# Reading an antibody interface on ArsR

The surface covered here runs from the end of a helix, across a loop bearing a lysine and an isoleucine, to neighbouring strands and a helix near the C-terminus. It belongs to ArsR from Bacillus, and the binder is an antibody Fv. All structures and effects on binding described below come from computer prediction, with none measured in a laboratory.

Target sequence: MKLVEKNLQTVTEKSVDMLKALGHPIRLQIVRYLISCKISNVTQIQTQLDIPQSTVSVHLAKLKSTRVLKSERRGLEMYYQVADNTAVDIVTLLCN

Starting binder: VH: EVQLVESGGGLVQPGGSLRLSCAASGFTIDDYQMHWVRQAPGQGLEWVAYINLIFDETSYADSVKGRFTISADTSKNTAYLQMNSLRAEDTAVYYCAREPIPSSSSGFPNGMDYWGQGTLVTVSS VL: DIQMTQSPSSLSASVGDRVTITCRASQSTINNLAWYQQKPGKAPKLLIYSDTNLQSGVPSRFSGSRSGTDFTLTISSLQPEDFATYYCQQDSVVPITTTFGQGTKVEIK

Co-folded model of the target and the binder:
């Protein structure tokens, strides 16, 4: 597939994985929330978005594994923020 | 009524230090981002620093990193800017301002909705 | 990293004129652009937040709009009290920063 590789070099596994990760209502809401508040922890994400704890952990793990989010431990809490400007652009375009 | 009152400005020599205070009334700073914004004479606004008091998160403009420290004392409802190793280019009026933090109760307003009157810092030999 | 370019840097206008000020961001934002008015010797006053929302107490002649990374403040019919300097402000989350435009001075013609 010479034409596809030559003309679609920007289509990567990372890009596809990002779109798949963003293609969920809860994950879109989490990313929108973090774009607005800049940084938050699991407890605040759970309470402000009214998402069950077991659900929020699974979605945060997915968003982190695809590098949409990054996390940092501060004491006993895990903190999350958006890690990729392409994710900001996609969510901004879709959810403005 | 929401008010922010800056104090602690003055004349200082290059290399010196000053500590600015921003006393808040009419609201508690616990639920806000508090900002410092400066304006050199005849110039535009330059953001300096913020603190998010829910998470103790701070951020600084590149021009002040390593020299300035933002902090707050919630028991006094006051934010602070510690300015060290001052330079002539730090001469400005320093404003404090608040910005709402998005939440289920506050909605999602942004922007610095209340500002203090400013305090002048002059760095001159 | 984030750059905000305001245009024009100054303009002269008459009472009653429609005034348009543009702010261009170097990166996309979401619901983060704010507009401020500042009169000489006074602190800035918030006019528009989250790109398009009018702050409480601000006259309806002020409006904000966006198209991609181009943001516009419009004063539909300029009043004597509107002669001031206007600033846009953008927040970023990657990295977390805040940036003001350089300002637009609106003067009486």

H: and L: mark the binder's heavy and light chains, and residues without a prefix belong to the target. Numbering is sequential along each chain and follows no antibody scheme. Each design is made from, and compared with, the best design so far, initially the starting binder.

## Design 1

Problem: H:F55 in CDR-H2 packs against I39, S40, N41, Q44 and Y79. L:T29 in CDR-L1 grazes T92, and L:I96 in CDR-L3 rests on K38. What does H:F55L + L:T29F + L:I96P do?

Solution: It comes out far behind in the prediction, with no reliable pose. Losing the broad aromatic ring may matter, but so may the added bulk in CDR-L1 or a proline constraining CDR-L3.

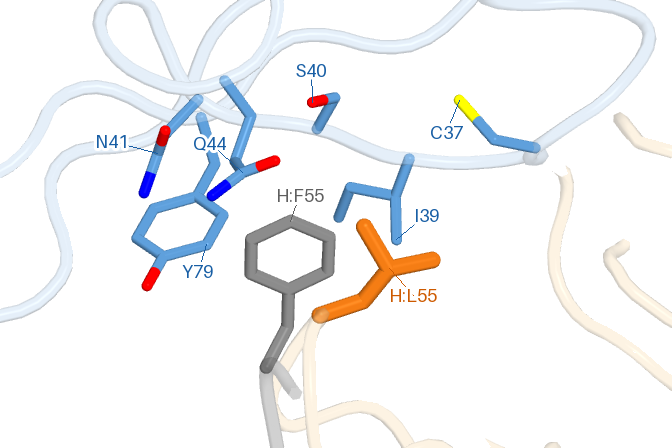
H:F55L overlaid on the earlier pose near I39, Q44 and Y79, with the old side chain gray, the new one orange and target residues blue. Throughout, dashed lines are the polar contacts of just the one model drawn; a bond that most other predictions lack is treated as absent in the text.

## Design 2

Problem: H:E57 in CDR-H2 lies against I39 and forms a salt bridge with R74. How does H:E57D fare?

Solution: The prediction puts it about level, so the starting binder stays. Aspartate keeps both interactions, suggesting that a shorter acid reaches far enough here.

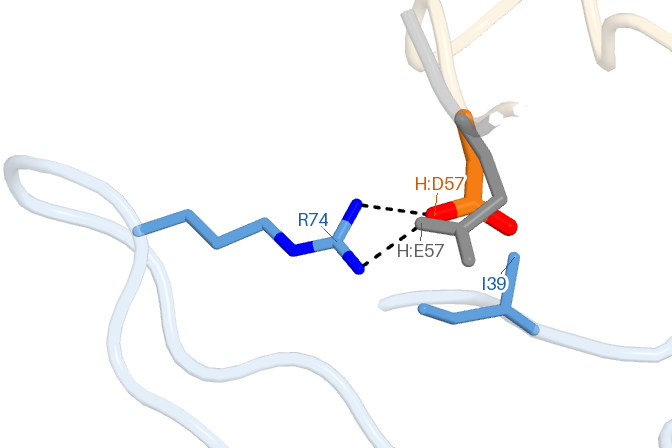
H:E57D beside I39 and R74.

## Design 3

Problem: L:I30 in CDR-L1 contacts I35, V91 and T92. In CDR-L3, L:D91 forms a salt bridge with K38, and L:V93 touches I35 and K38. What follows from L:I30S + L:D91E + L:V93G?

Solution: This design comes out behind, and its pose is uncertain. Serine and glycine remove nonpolar surface facing I35, while glutamate keeps the charge but changes its reach. Any of these could contribute.

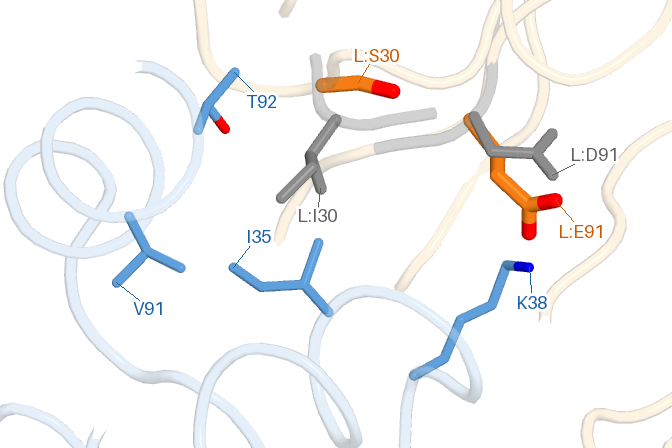
L:I30S and L:D91E overlaid on the earlier pose near I35, K38, V91 and T92.

## Design 4

Problem: H:F55 sits among I39, Q44 and Y79, while L:S28 in CDR-L1 brushes V88, D89 and T92. Where does H:F55Y + L:S28D land?

Solution: Far behind in the prediction, without a trustworthy pose. The tyrosine hydroxyl may fit poorly, or the new aspartate may be repelled by D89.

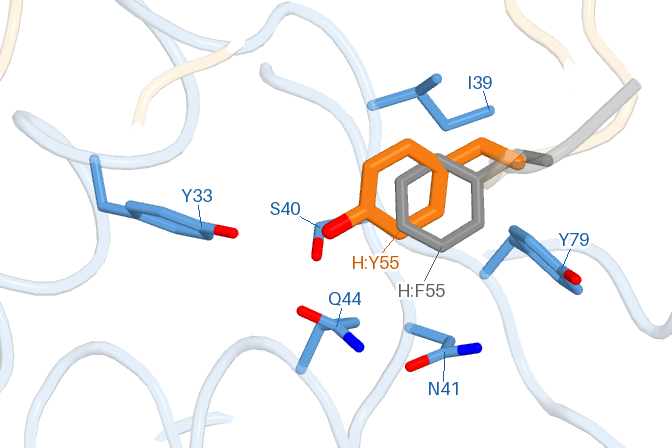
H:F55Y overlaid on the earlier pose near I39, Q44 and Y79.

## Design 5

Problem: In CDR-H1, H:I29 has no consistent target contact and H:Q33 just reaches K38. L:I30 packs against I35, V91 and T92. What is the effect of H:I29V + H:Q33N + L:I30Y?

Solution: Predicted binding hardly changes, and the edits are dropped. Neither new heavy-chain residue holds a contact, and L:Y30 keeps only T92. The isoleucine's exact fit seems dispensable in this combination.

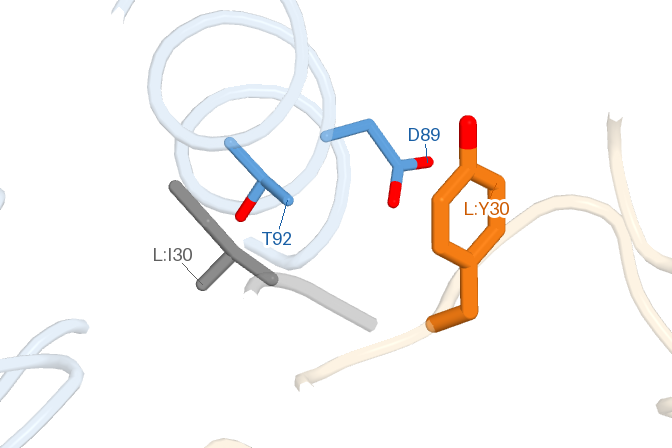
L:I30Y near D89 and T92, with the old binder overlaid on the new pose.

## Design 6

Problem: H:S104 in CDR-H3 makes only glancing contact with Q48. How does H:S104P compare?

Solution: It finishes roughly even in the prediction and is not kept. Proline settles against Y33, Q48 and L49, and the contacts do not explain why this brings no gain.

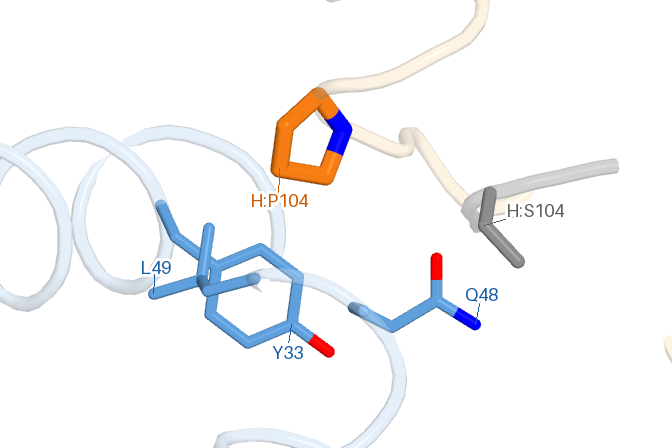
H:S104P near Y33, Q48 and L49, with the old binder overlaid on the new pose.

## Design 7

Problem: H:F55 covers the loop from I39 to N41, along with Q44 and Y79, and L:I96 leans on K38. What happens with H:F55Y + L:I96V?

Solution: The design comes out far behind, with no dependable pose. H:F55Y has now done so with different partner edits, which casts suspicion on its hydroxyl, although valine could also weaken packing on K38.

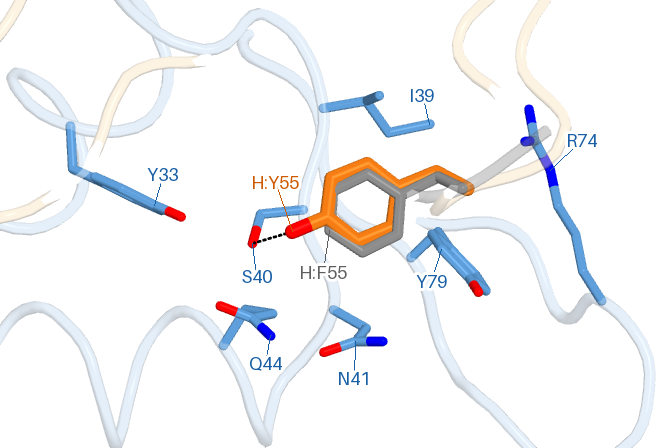
H:F55Y near I39, Q44, R74 and Y79.

## Design 8

Problem: H:F55 presents its ring to I39 and Y79, and L:I30 meets I35, V91 and T92. What does the prediction make of H:F55K + L:I30T?

Solution: The pair comes out behind, and no pose is convincing. Both edits put polar groups where nonpolar side chains packed, a plausible cost that cannot be divided between them.

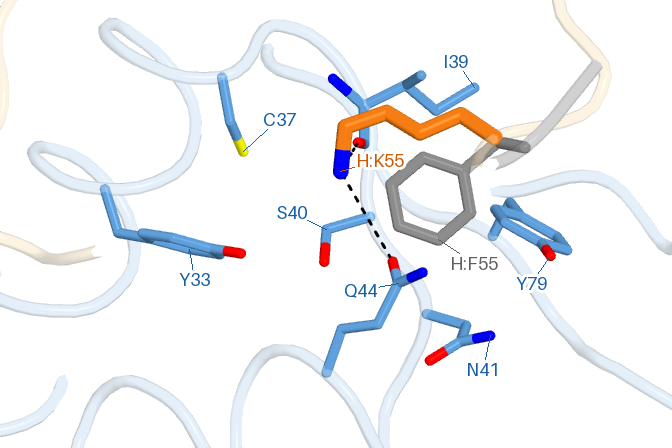
H:F55K near I39, N41, Q44 and Y79.

## Design 9

Problem: H:Y50 in CDR-H2 packs against K38. What does H:Y50F change?

Solution: It comes out far ahead in the prediction and becomes the best design so far. H:F50 has no consistent target contact, but the pose shifts. H:Q33 and H:N52 now pack on I39, and H:L53 forms a backbone hydrogen bond to R74. H:E57 leaves I39, while H:F55 leaves S40 and Q44 and lies across the strands. The gain presumably comes from this reseating, though the contacts do not show why removing a hydroxyl prompts it.

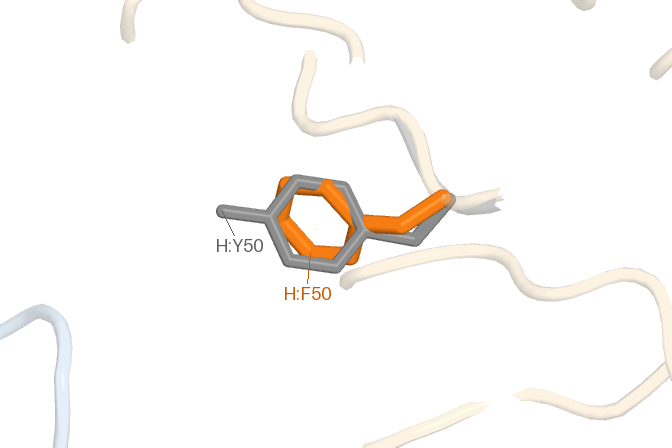
H:Y50F with the old binder overlaid on the new pose, and no target residue close enough to draw.

## Design 10

Problem: H:D56 in CDR-H2 makes no lasting target contact, and H:E99 in CDR-H3 forms a salt bridge with K38. How does H:D56Y + H:E99Q perform?

Solution: The prediction places it behind. H:Y56 stays off the target, and H:Q99 offers K38 only a hydrogen bond. H:Q33 also hydrogen-bonds to K38 and L:I30 gains T92, but L:I96 loses K38. Neutralizing a partner of the lysine is the likelier cost, though it is not tested alone.

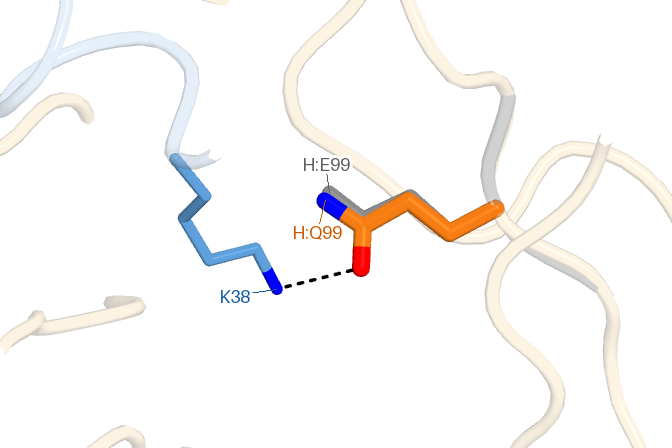
H:E99Q beside K38.

## Design 11

Problem: H:F55 now spans K70 to E72 and Y79 to Q81, while H:S104 rests on T43. What results from H:F55L + H:S104N?

Solution: It comes out far behind in the prediction. Leucine reaches only I39, E72 and Q81, H:N104 has no stable contact, and H:Q33 and H:N52 lose I39. A flat ring probably covers these strands better than a branched chain, although the asparagine may share the blame.

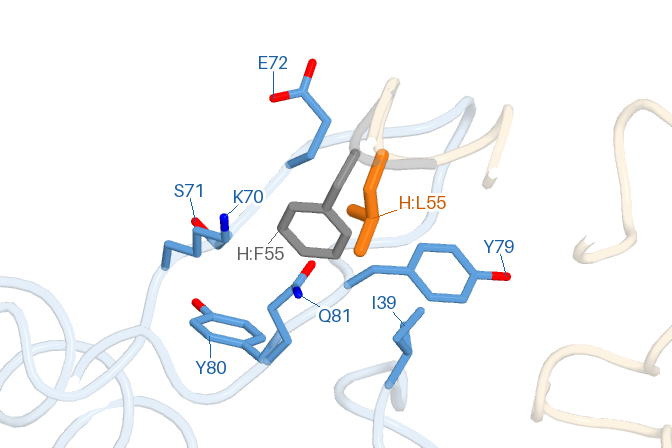
H:F55L near I39, K70 to E72 and Y79 to Q81.

## Design 12

Problem: L:N31 in CDR-L1 lightly touches I35. Where does L:N31T stand?

Solution: About level in the prediction, so it is set aside. Threonine packs on I35, plausibly through its methyl group. R74 trades its backbone hydrogen bond with H:L53 for one with H:D30 and gains a salt bridge with H:D31, to no clear net benefit.

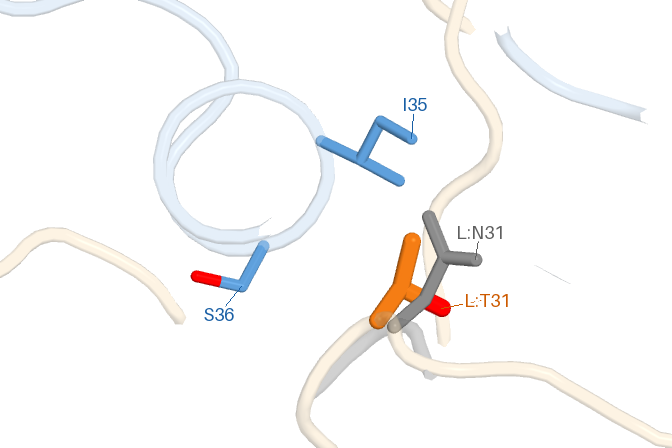
L:N31T beside I35 and S36.

## Design 13

Problem: L:D91 both packs against K38 and forms a salt bridge with it. What does L:D91N do?

Solution: This edit comes out far behind in the prediction. Asparagine scarcely reaches K38, and the binder adopts a different pose. Since the two side chains are similar in size, the negative charge is probably what anchors this position.

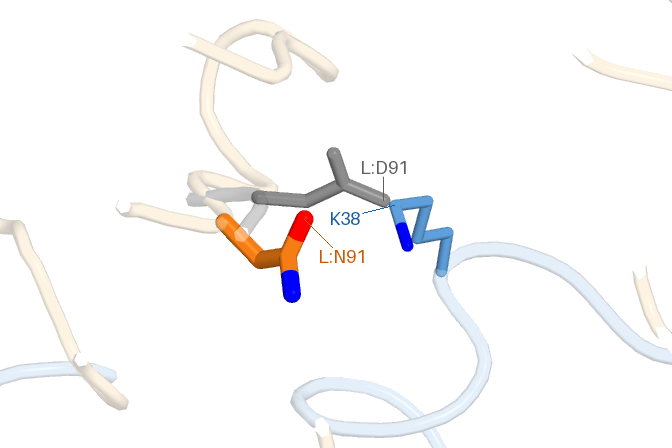
L:D91N beside K38.

## Design 14

Problem: H:D56 has no regular target contact, H:E99 pairs with the charge of K38, and L:T29 skims T92. How does H:D56T + H:E99D + L:T29I fare?

Solution: It comes out ahead in the prediction, and all three edits carry forward. H:D99 keeps the salt bridge, H:T56 stays off the target, and L:I29 grazes T92 and N96. H:P102 gains packing on C37, and L:I30 on V91 and T92. The shorter acid may permit a closer fit, but no edit can be credited alone.

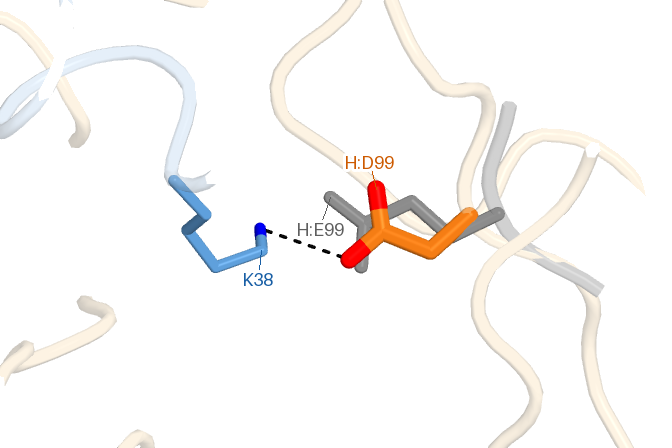
H:E99D beside K38.

## Design 15

Problem: H:F55 packs on I39, K70 to E72 and Y79 to Q81. H:G107 in CDR-H3 has no consistent contact, and L:N31 brushes R32 and S36. What follows from H:F55I + H:G107H + L:N31H?

Solution: The design comes out far behind, with no reliable pose. Losing the ring is again a suspect, though either histidine could crowd or distort its loop.

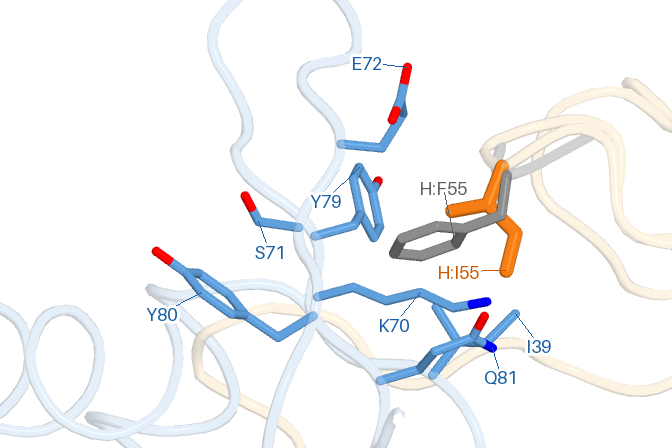
H:F55I overlaid on the earlier pose near I39, K70 to E72 and Y79 to Q81.

## Design 16

Problem: H:F50 holds no steady contact with the target, and H:P102 in CDR-H3 packs against C37 and Q44. What is the effect of H:F50Y + H:P102Q?

Solution: The pair comes out ahead in the prediction and is kept. The restored H:Y50 only brushes I39. H:Q102 packs on C37, S40 and Q44 and forms backbone-to-backbone hydrogen bonds with I39 and N41. H:S103 gains Y79, and H:S104 hydrogen-bonds to N41 and E77. Replacing proline frees a backbone NH, which may let CDR-H3 pair with the target loop, though the edits are not separated. Phenylalanine at H:50 is evidently not required in this setting.

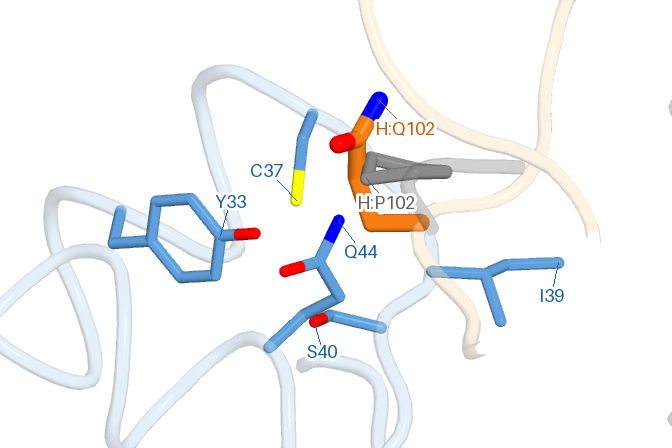
H:P102Q near Y33, C37, I39, S40 and Q44.

## What ArsR wants from a binder

Design 16 is the best overall, coming out far ahead of the start with a confidently predicted interface. Its net edits are H:D56T + H:E99D + H:P102Q + L:T29I.

Final binder: VH: EVQLVESGGGLVQPGGSLRLSCAASGFTIDDYQMHWVRQAPGQGLEWVAYINLIFTETSYADSVKGRFTISADTSKNTAYLQMNSLRAEDTAVYYCARDPIQSSSSGFPNGMDYWGQGTLVTVSS VL: DIQMTQSPSSLSASVGDRVTITCRASQSIINNLAWYQQKPGKAPKLLIYSDTNLQSGVPSRFSGSRSGTDFTLTISSLQPEDFATYYCQQDSVVPITTTFGQGTKVEIK

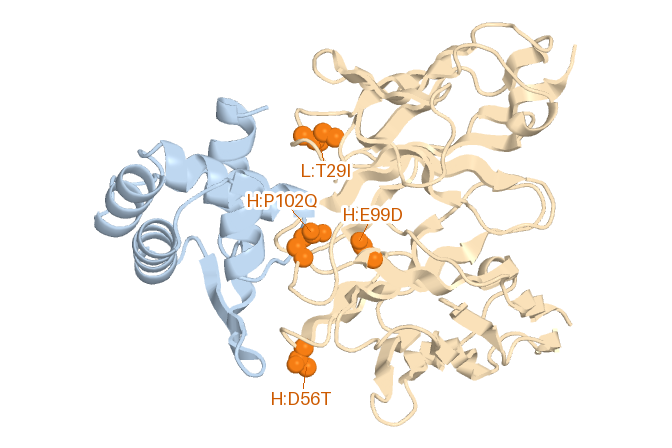
The final complex, with the target pale blue, the binder pale orange and side chains that differ from the start as orange spheres.

The predictions favor acidic partners for K38, with aspartate at both L:91 and H:99 and nonpolar support from L:V93 and L:I96. They also favor phenylalanine at H:55, spread over I39 and the strands around E72 and Y79.

In the final model, H:Q102 pairs with the backbone of I39 and N41, and H:S104 supplies a small polar side chain beside N41 and E77. Acids meet the other basic residues, with H:D30 and H:D31 at R74 and H:E57 at K70. L:I30 and L:V93 give I35 nonpolar cover.

The predictions argue against neutralizing the acids around K38, most clearly at L:91. They also discourage replacing H:F55, since every design that does so comes out behind, although each carries other edits. Small polar residues at L:30 look unpromising, with the same caveat. Extra packing alone, as with H:S104P or L:N31T, brings no clear predicted gain.